# Shaping a minibinder against 8-oxo-dGTP diphosphatase

Let's begin with the surface our binder covers: a patch of loops, with neighboring strand and helix, where prolines, tyrosine and methionine lie among polar groups. It belongs to 8-oxo-dGTP diphosphatase from Chloroflexota.

Here is the target: MTQNSTTQIRRVVSAILMNEQGTVLLQQRDNADLKPDLPYPGYWTFFGGAVEPGEEPGDAIRRELLEELEIEAVLKFWQSYQCPARTIPGEVVTINYVYIGRLDRDLATMTLHEGQKMDYFSQSASTALELAFMQSPVLANFFEQRRILFNEADDE

And here is our 66-residue helical minibinder: MDREEYEKMVRQFKKELKYFSPEARRIVVRVLEKNPDKPGETLYKIAQSILSGAPFSEEALEALAR

Structure prediction before any mutation:
């Protein structure tokens, strides 16, 4: 007996990557001229992407970082949140699994494969940005909690 | 309710709403249409729930609007 599914859930993953200076790596999305249906053209966002069928969220975010930046990072699951789905017809809800990690790479040593550019942003600088997918509160909450999230084991 | 806080939240929500999928946007519209007596209050409750990352469904939003 098949249930009528009127709610489509999309699973996505995001990474918040912070360096020793306490700045966070973000990417700027492409402008709308190439893809007029692209949501949030020119907005900044966390690195990440869709979880593929049969894939665990932790594996998805590691795959996305390799694909988008050609990097590996030690990642820790932080939290997930729901939001209204964007872009794809038929989807209603997106669940975003947010991972955190340290990344101490100079921009010049990394290759960006998606989006128009990337940069590191301090907490204060990030407040001037328009972040996609309702990510501004998530980033603000990260900056408030970062000392706890990156526990003091490294500072013994 | 602080009028300035209300206007800022509604403004932010309207910017986000245009990027919702058609189905997600339709849910918001249906809840507003079902609760026409206090449309500003209903919109604020929906915006507050969504912008805070609370679970999103027509049932959850209808419960808020009642």

All structures and binding effects here are computed predictions, not experimental findings. Each candidate is made from the best design so far, which we call the parent sequence.

## Candidate 1

We start with Ile50Val and Leu51Gln in helix 3, plus Phe56Met in the following loop. The original residues cover target Pro84, Val92 and Met134.

Predicted association is strongly disfavored relative to the parent sequence. No reliable pose emerges, perhaps because nonpolar coverage shrinks.

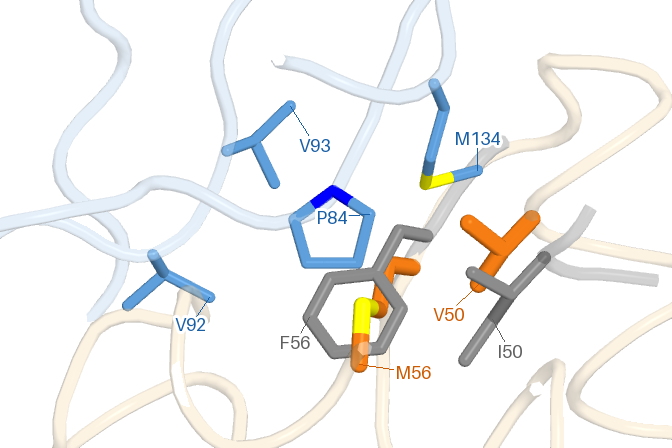
Phe56Met and Ile50Val are overlaid on the parent pose, old side chains gray and new orange, with target Pro84, Val92 and Met134 in blue. Here and below, any dashes link polar atoms that lie close in one sampled model; the discussion ignores those that don't recur across predictions.

## Candidate 2

Next come Lys15Val and Leu17Ile in helix 1, with loop substitution Phe20Met. Lys15 forms a salt bridge with target Glu130, Leu17 has no steady contact, and Phe20 rests against target Pro84 and Arg86.

Predicted affinity comes out ahead, and this becomes the parent sequence. Val15 meets target Tyr40, Met20 keeps target Pro84, and Ile17 stays unengaged. Valine against an aromatic ring may outweigh an exposed salt bridge, though no substitution is isolated.

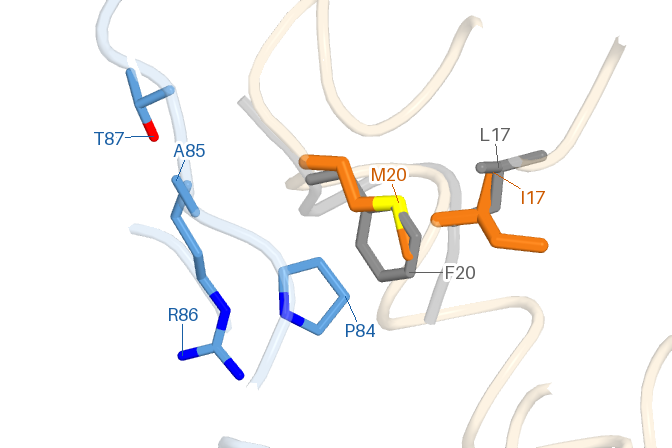
Phe20Met and Leu17Ile appear with target Pro84 and Arg86.

## Candidate 3

Now take Met9Phe, Glu16Trp, Tyr19Glu and Phe56Val. On the target, Met9 grazes Pro137, Glu16 bonds with Tyr40 and Arg86, Tyr19 covers Pro39 through Pro41, and Phe56 contacts Pro84, Val92 and Val93.

The binder is now predicted to bind far more loosely. Its placement is uncertain; losing Glu16's polar bonds and Tyr19's ring plausibly contributes.

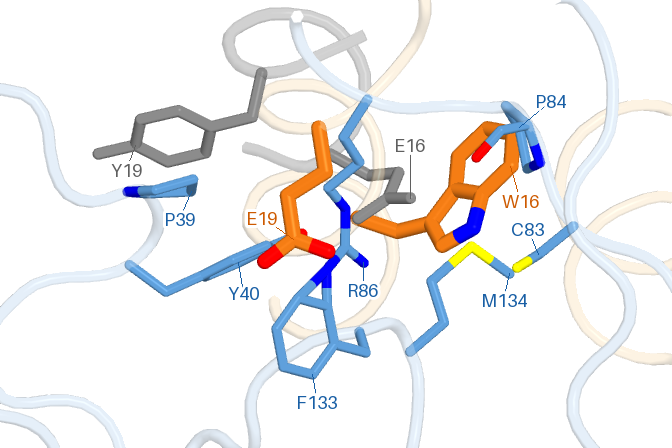
Tyr19Glu and Glu16Trp are overlaid on the parent pose near target Tyr40 and Arg86.

## Candidate 4

Consider Lys8Asp, Ser21Ile and Ala24Ile. Lys8 brushes target Ser136, loop residue Ser21 hydrogen-bonds to target Ala85 and Glu91, and Ala24, in helix 2, touches target Pro84.

The prediction: probably a much worse binder. No dependable complex appears, and the isoleucines may crowd positions suited to small residues.

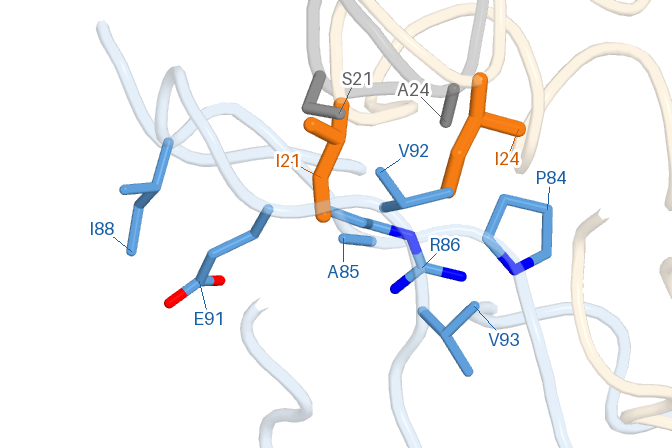
Ser21Ile and Ala24Ile are overlaid on the parent pose near target Pro84 and Glu91.

## Candidate 5

Here we have Tyr6Arg, Gln12Glu and Ala63Glu. Only Gln12 reaches the target, lightly, around Ser136.

One would expect this variant to bind about as tightly as the parent sequence, which we keep. Glu12 hydrogen-bonds to target Ser136's side chain and backbone. The cost of stripping water from a carboxylate may offset those bonds.

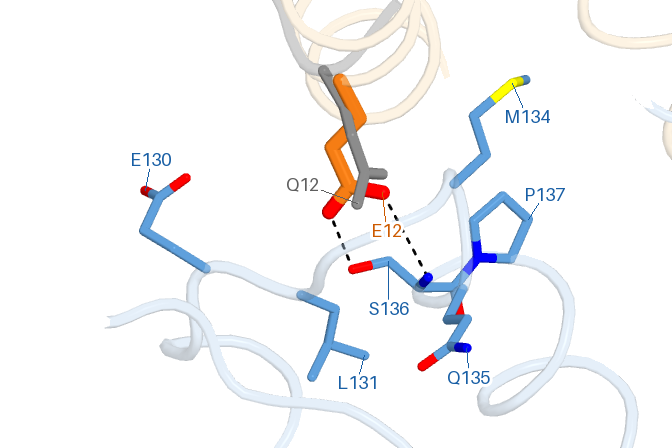
Gln12Glu appears with target Ser136 and Pro137.

## Candidate 6

This candidate carries Glu16Ile, Glu23Asn, Ile27His and Phe56Ile. Glu16 bonds with target Tyr40 and Arg86, and Glu23 with target Gly90; Ile27 skims target Val92, which Phe56 also contacts.

With these substitutions, computed affinity falls sharply. The pose is unresolved, possibly because isoleucine cannot supply Glu16's polar bonds.

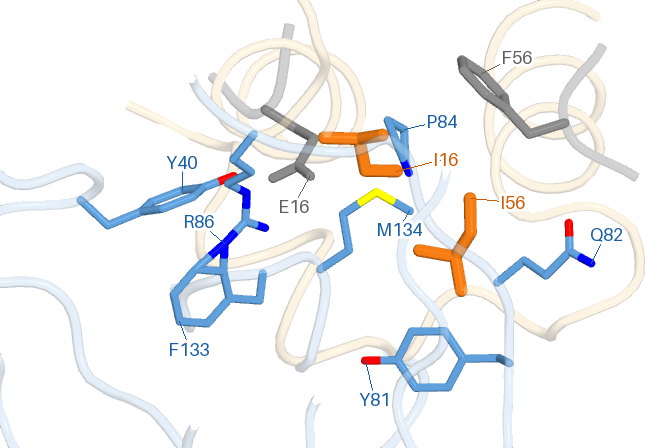
Glu16Ile and Phe56Ile are overlaid on the parent pose near target Tyr40 and Pro84.

## Candidate 7

Turn to Glu5Met, Glu7Ala, Gln12Glu and Ala54Gly. Neither original glutamate has a steady contact, Gln12 grazes target Ser136, and loop residue Ala54 brushes target Gln82.

Predicted association is strongly favored, giving us a new parent sequence. Met5 lies against target Ala140, Glu12 hydrogen-bonds to target Ser136, and Gly54's backbone bonds to target Gln82. Elsewhere, binder Phe13 gains target Pro84, while binder Glu16 trades its salt bridge for a hydrogen bond to target Ala85's backbone.

Added nonpolar contact and a more flexible loop may help the binder settle. Gln12Glu brings no predicted gain in candidate 5, so it is unlikely to explain this alone.

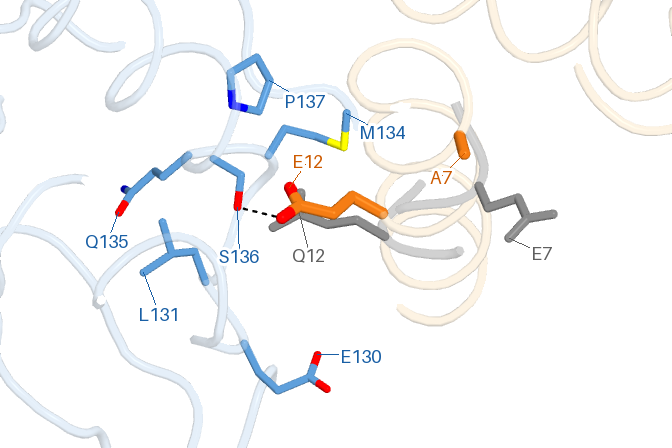
Gln12Glu and Glu7Ala appear with target Ser136 and Pro137.

## Candidate 8

Next are Met5Phe, Val15Asn and Leu51Phe. Met5 touches target Ala140, and Val15 target Tyr40 and Tyr43. Leu51 nestles among target Tyr81, Pro84 and Met134, pairing backbones with Gln82.

Predicted affinity comes out far behind. Phe5 adds target Pro137, but Asn15 hardly reaches the tyrosines, and Phe51 loses target Pro84 and Gln82. Position 15 may need a nonpolar group, and position 51 less bulk.

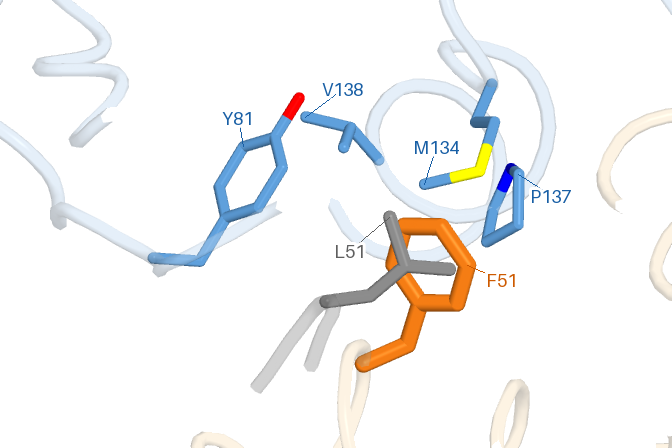
Leu51Phe appears with target Tyr81 and Met134, the old binder overlaid on the new pose.

## Candidate 9

Now consider Met9Ile, Ile50Arg and Leu51Phe. Met9 contacts target Pro137; Ile50 and Leu51 both engage target Gln82 and Pro84.

The modelled binder likely binds much more loosely. Arg50 gains a salt bridge with target Glu91, but the pose shifts and both bonds to target Gln82 disappear, apparently a poor exchange.

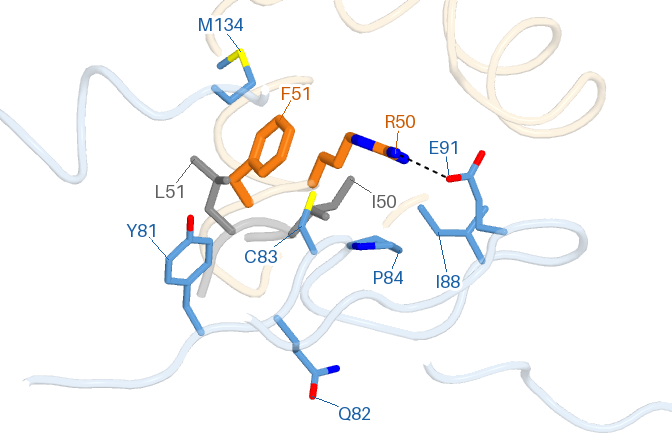
Leu51Phe and Ile50Arg appear with target Gln82, Pro84 and Glu91.

## Candidate 10

Take Glu12Met, Phe13Gln and Ala47Gln. Glu12 bonds to target Ser136, Phe13 covers target Pro84 and Met134, and Ala47 just reaches that methionine.

Our predicted verdict is a far worse binder. No convincing pose results, perhaps because a hydrogen bond and an aromatic contact go together.

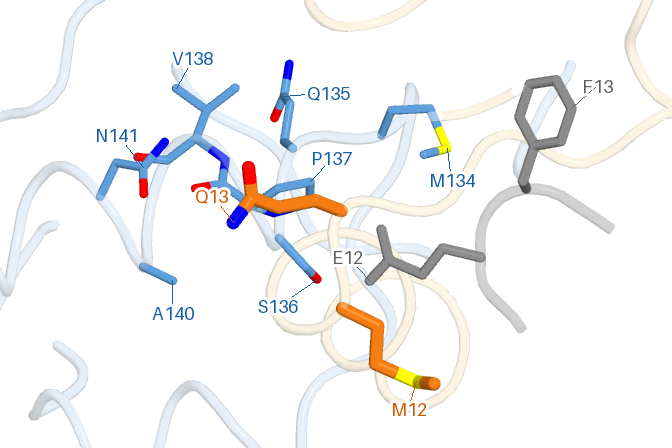
Glu12Met and Phe13Gln are overlaid on the parent pose near target Met134 and Ser136.

## Candidate 11

Here come Glu12Arg, Glu16Asp, Ile50Met and Leu51Asp. Glu12 bonds to target Ser136, Glu16 to target Tyr40 and Ala85, and the other two to target Gln82.

We would expect much weaker binding. In a shifted pose, Asp16 keeps target Tyr40 but misses Ala85, plausibly being too short. Asp51 also puts charge where leucine meets nonpolar surface in the parent sequence.

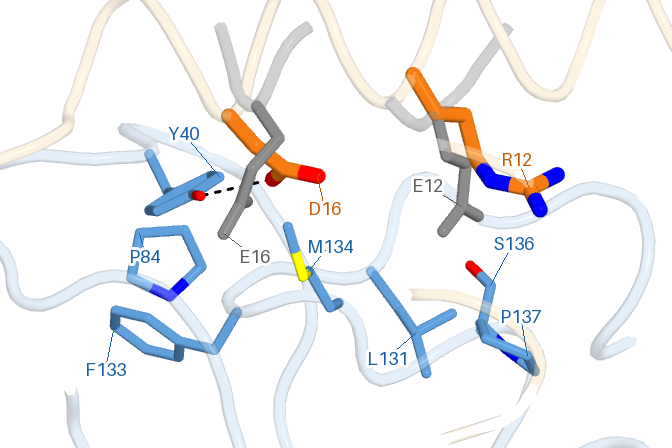
Glu16Asp and Glu12Arg appear with target Tyr40 and Ser136.

## Candidate 12

Next we examine Ala24Gly, Leu51Trp and Gly53Lys. Ala24 touches target Pro89, Leu51 sits by target Tyr81, Pro84 and Met134, and Gly53 skims target Gln82.

Through these substitutions, predicted affinity drops steeply. Gly24 loses its contact, Lys53 makes only glancing ones, and Trp51 moves to target Pro137 and Val138, presumably too large for leucine's place.

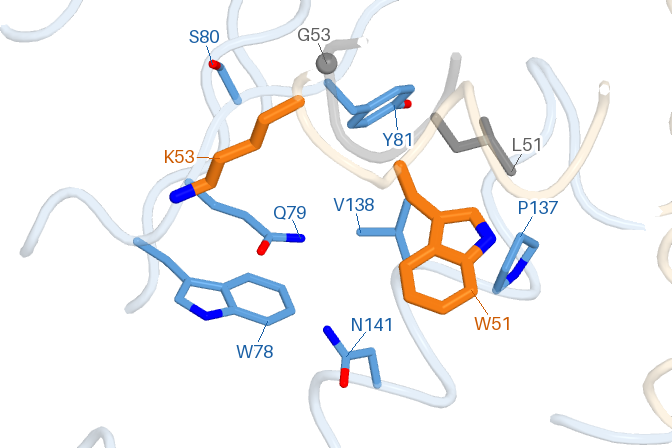
Leu51Trp and Gly53Lys appear with target Ser80 and Pro137, the old binder overlaid on the new pose.

## Candidate 13

This one combines Glu12Arg, Glu16Phe and Met20Ile. The glutamates hydrogen-bond to target Ser136, Tyr40 and Ala85, while Met20 touches target Pro84.

Modelled association is heavily disfavored. The binder finds no clear placement, and removing both carboxylates is a plausible cause.

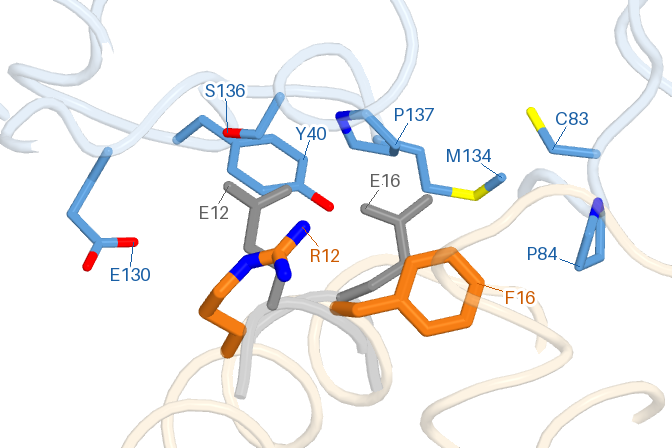
Glu16Phe and Glu12Arg appear with target Tyr40 and Ser136.

## Candidate 14

Consider Tyr6Arg, Lys8Arg and Glu16Met. Tyr6 has no steady contact, Lys8 bonds to target Thr127's backbone, and Glu16 to target Tyr40 and Ala85.

Computed affinity comes out far behind. Arg8 adds a bond to target Leu129, while Met16 retains much of the packing but neither hydrogen bond. That suggests packing alone is insufficient at position 16.

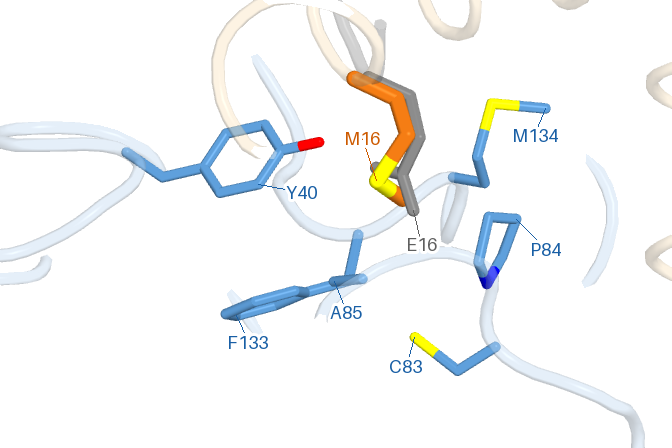
Glu16Met appears with target Tyr40, Ala85 and Met134.

## Candidate 15

Now we have Glu12Asn, Val15Leu, Met20Tyr and Leu51Ala. The original residues' target partners include Ser136, Tyr40, Pro84 and Met134, respectively.

The binder is predicted to hold on far more loosely. The pose shifts; Leu15 and Tyr20 preserve their positions' contacts, but Asn12 leaves target Ser136, and Ala51 seems too small to replace leucine.

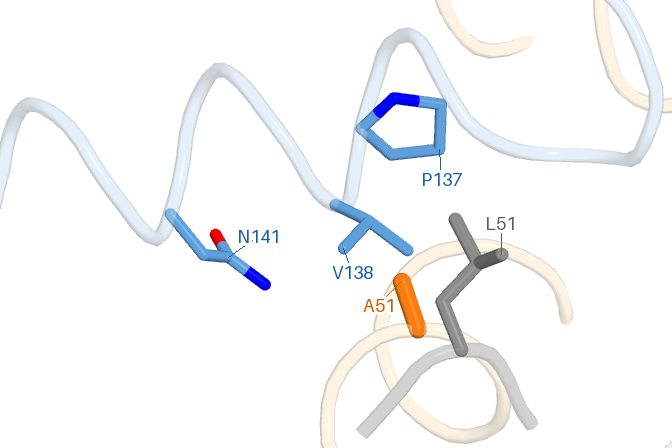
Leu51Ala appears with target Pro137 and Val138, the old binder overlaid on the new pose.

## Candidate 16

Take Glu12Ala, Ala24Tyr and Leu51Tyr. Glu12 engages target Ser136, Ala24 target Pro89, and Leu51 target Tyr81, Pro84 and Met134.

The forecast: probably a much poorer binder. Ala12 loses the hydrogen bond, Tyr24 meets target Pro84, and Tyr51 leaves target Pro84 and Met134. The two added rings may drive the accompanying shift in pose.

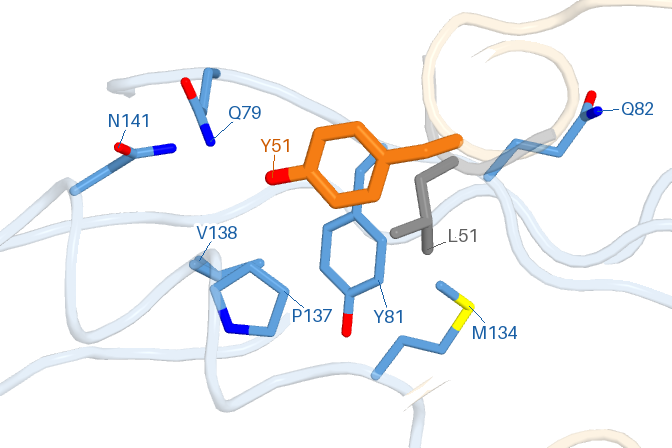
Leu51Tyr appears with target Tyr81, Gln82 and Val138.

## Candidate 17

Next come Lys8Arg, Glu12Ile, Leu51Val and Phe56Ser. Lys8 and Glu12 contact target Ser136, Leu51 target Pro84, and Phe56 target Pro84, Thr87 and Pro89.

One would expect far weaker binding. The pose shifts, Ile12 moves to target Tyr40, Tyr43 and Met134, and Ser56 only brushes target Gln82. Losing the ring against those prolines probably contributes.

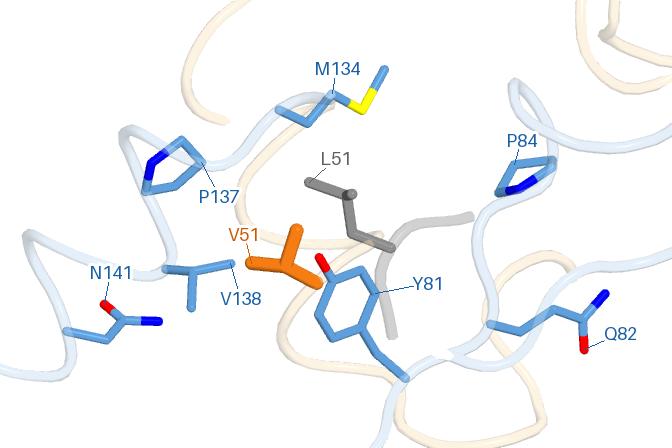
Leu51Val appears with target Tyr81, Pro137 and Val138.

## Candidate 18

Consider Glu12Leu, Met20Ile, Ala24Val and Ile50Glu. Glu12 bonds to target Ser136, Ala24 touches target Pro89, and Met20 and Ile50 meet target Pro84.

With these substitutions, predicted affinity falls a long way. No trustworthy pose emerges, so contacts cannot tell us why.

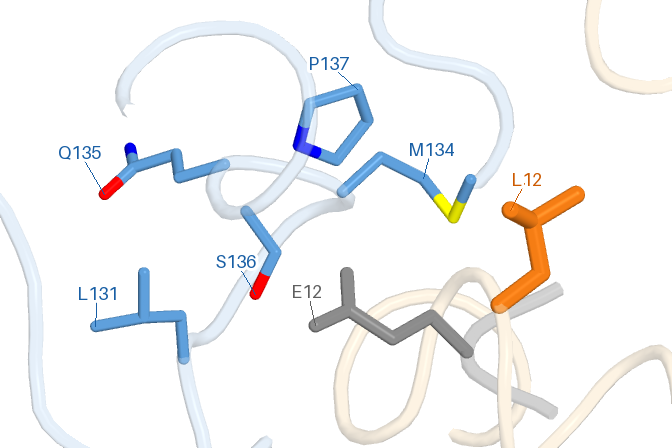
Glu12Leu is overlaid on the parent pose near target Ser136.

## What this target wants

Our best design is candidate 7, predicted to bind far better than the start, with a confidently modelled interface. It carries Glu5Met, Glu7Ala, Gln12Glu, Lys15Val, Leu17Ile, Phe20Met and Ala54Gly.

Here is its sequence: MDREMYAKMVREFKVEIKYMSPEARRIVVRVLEKNPDKPGETLYKIAQSILSGGPFSEEALEALAR

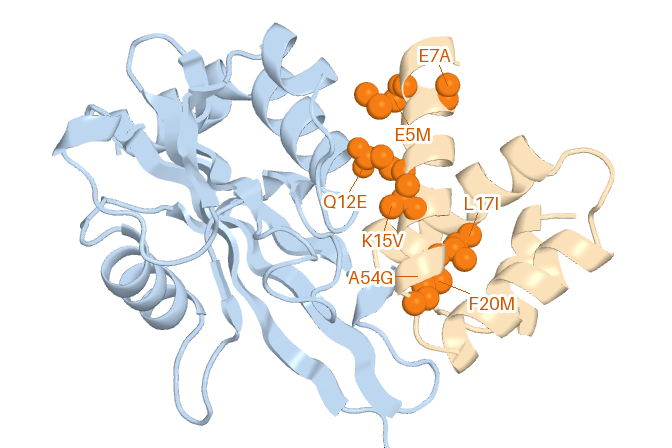
The whole complex shows the target in pale blue, the binder in pale orange and substituted side chains as orange spheres.

The predictions favor a nonpolar core around target Pro84 and Met134, supplied by binder Phe13, Met20, Ile50, Leu51 and Phe56. At its edges, binder Val15 and Tyr19 cover target Tyr40, while Met5 and Met9 reach target Ala140 and Pro137.

They also favor well-placed hydrogen bonds: binder Glu16 to target Tyr40 and Ala85, Glu12 to target Ser136, and the binder backbone at 50, 51 and 54 to target Gln82.

They disfavor shortening Glu16 or making it nonpolar, putting arginine or nonpolar residues at binder position 12, resizing Ala24 or Leu51, and charging positions 50 or 51. Because these substitutions always arrive in groups, each preference remains an inference.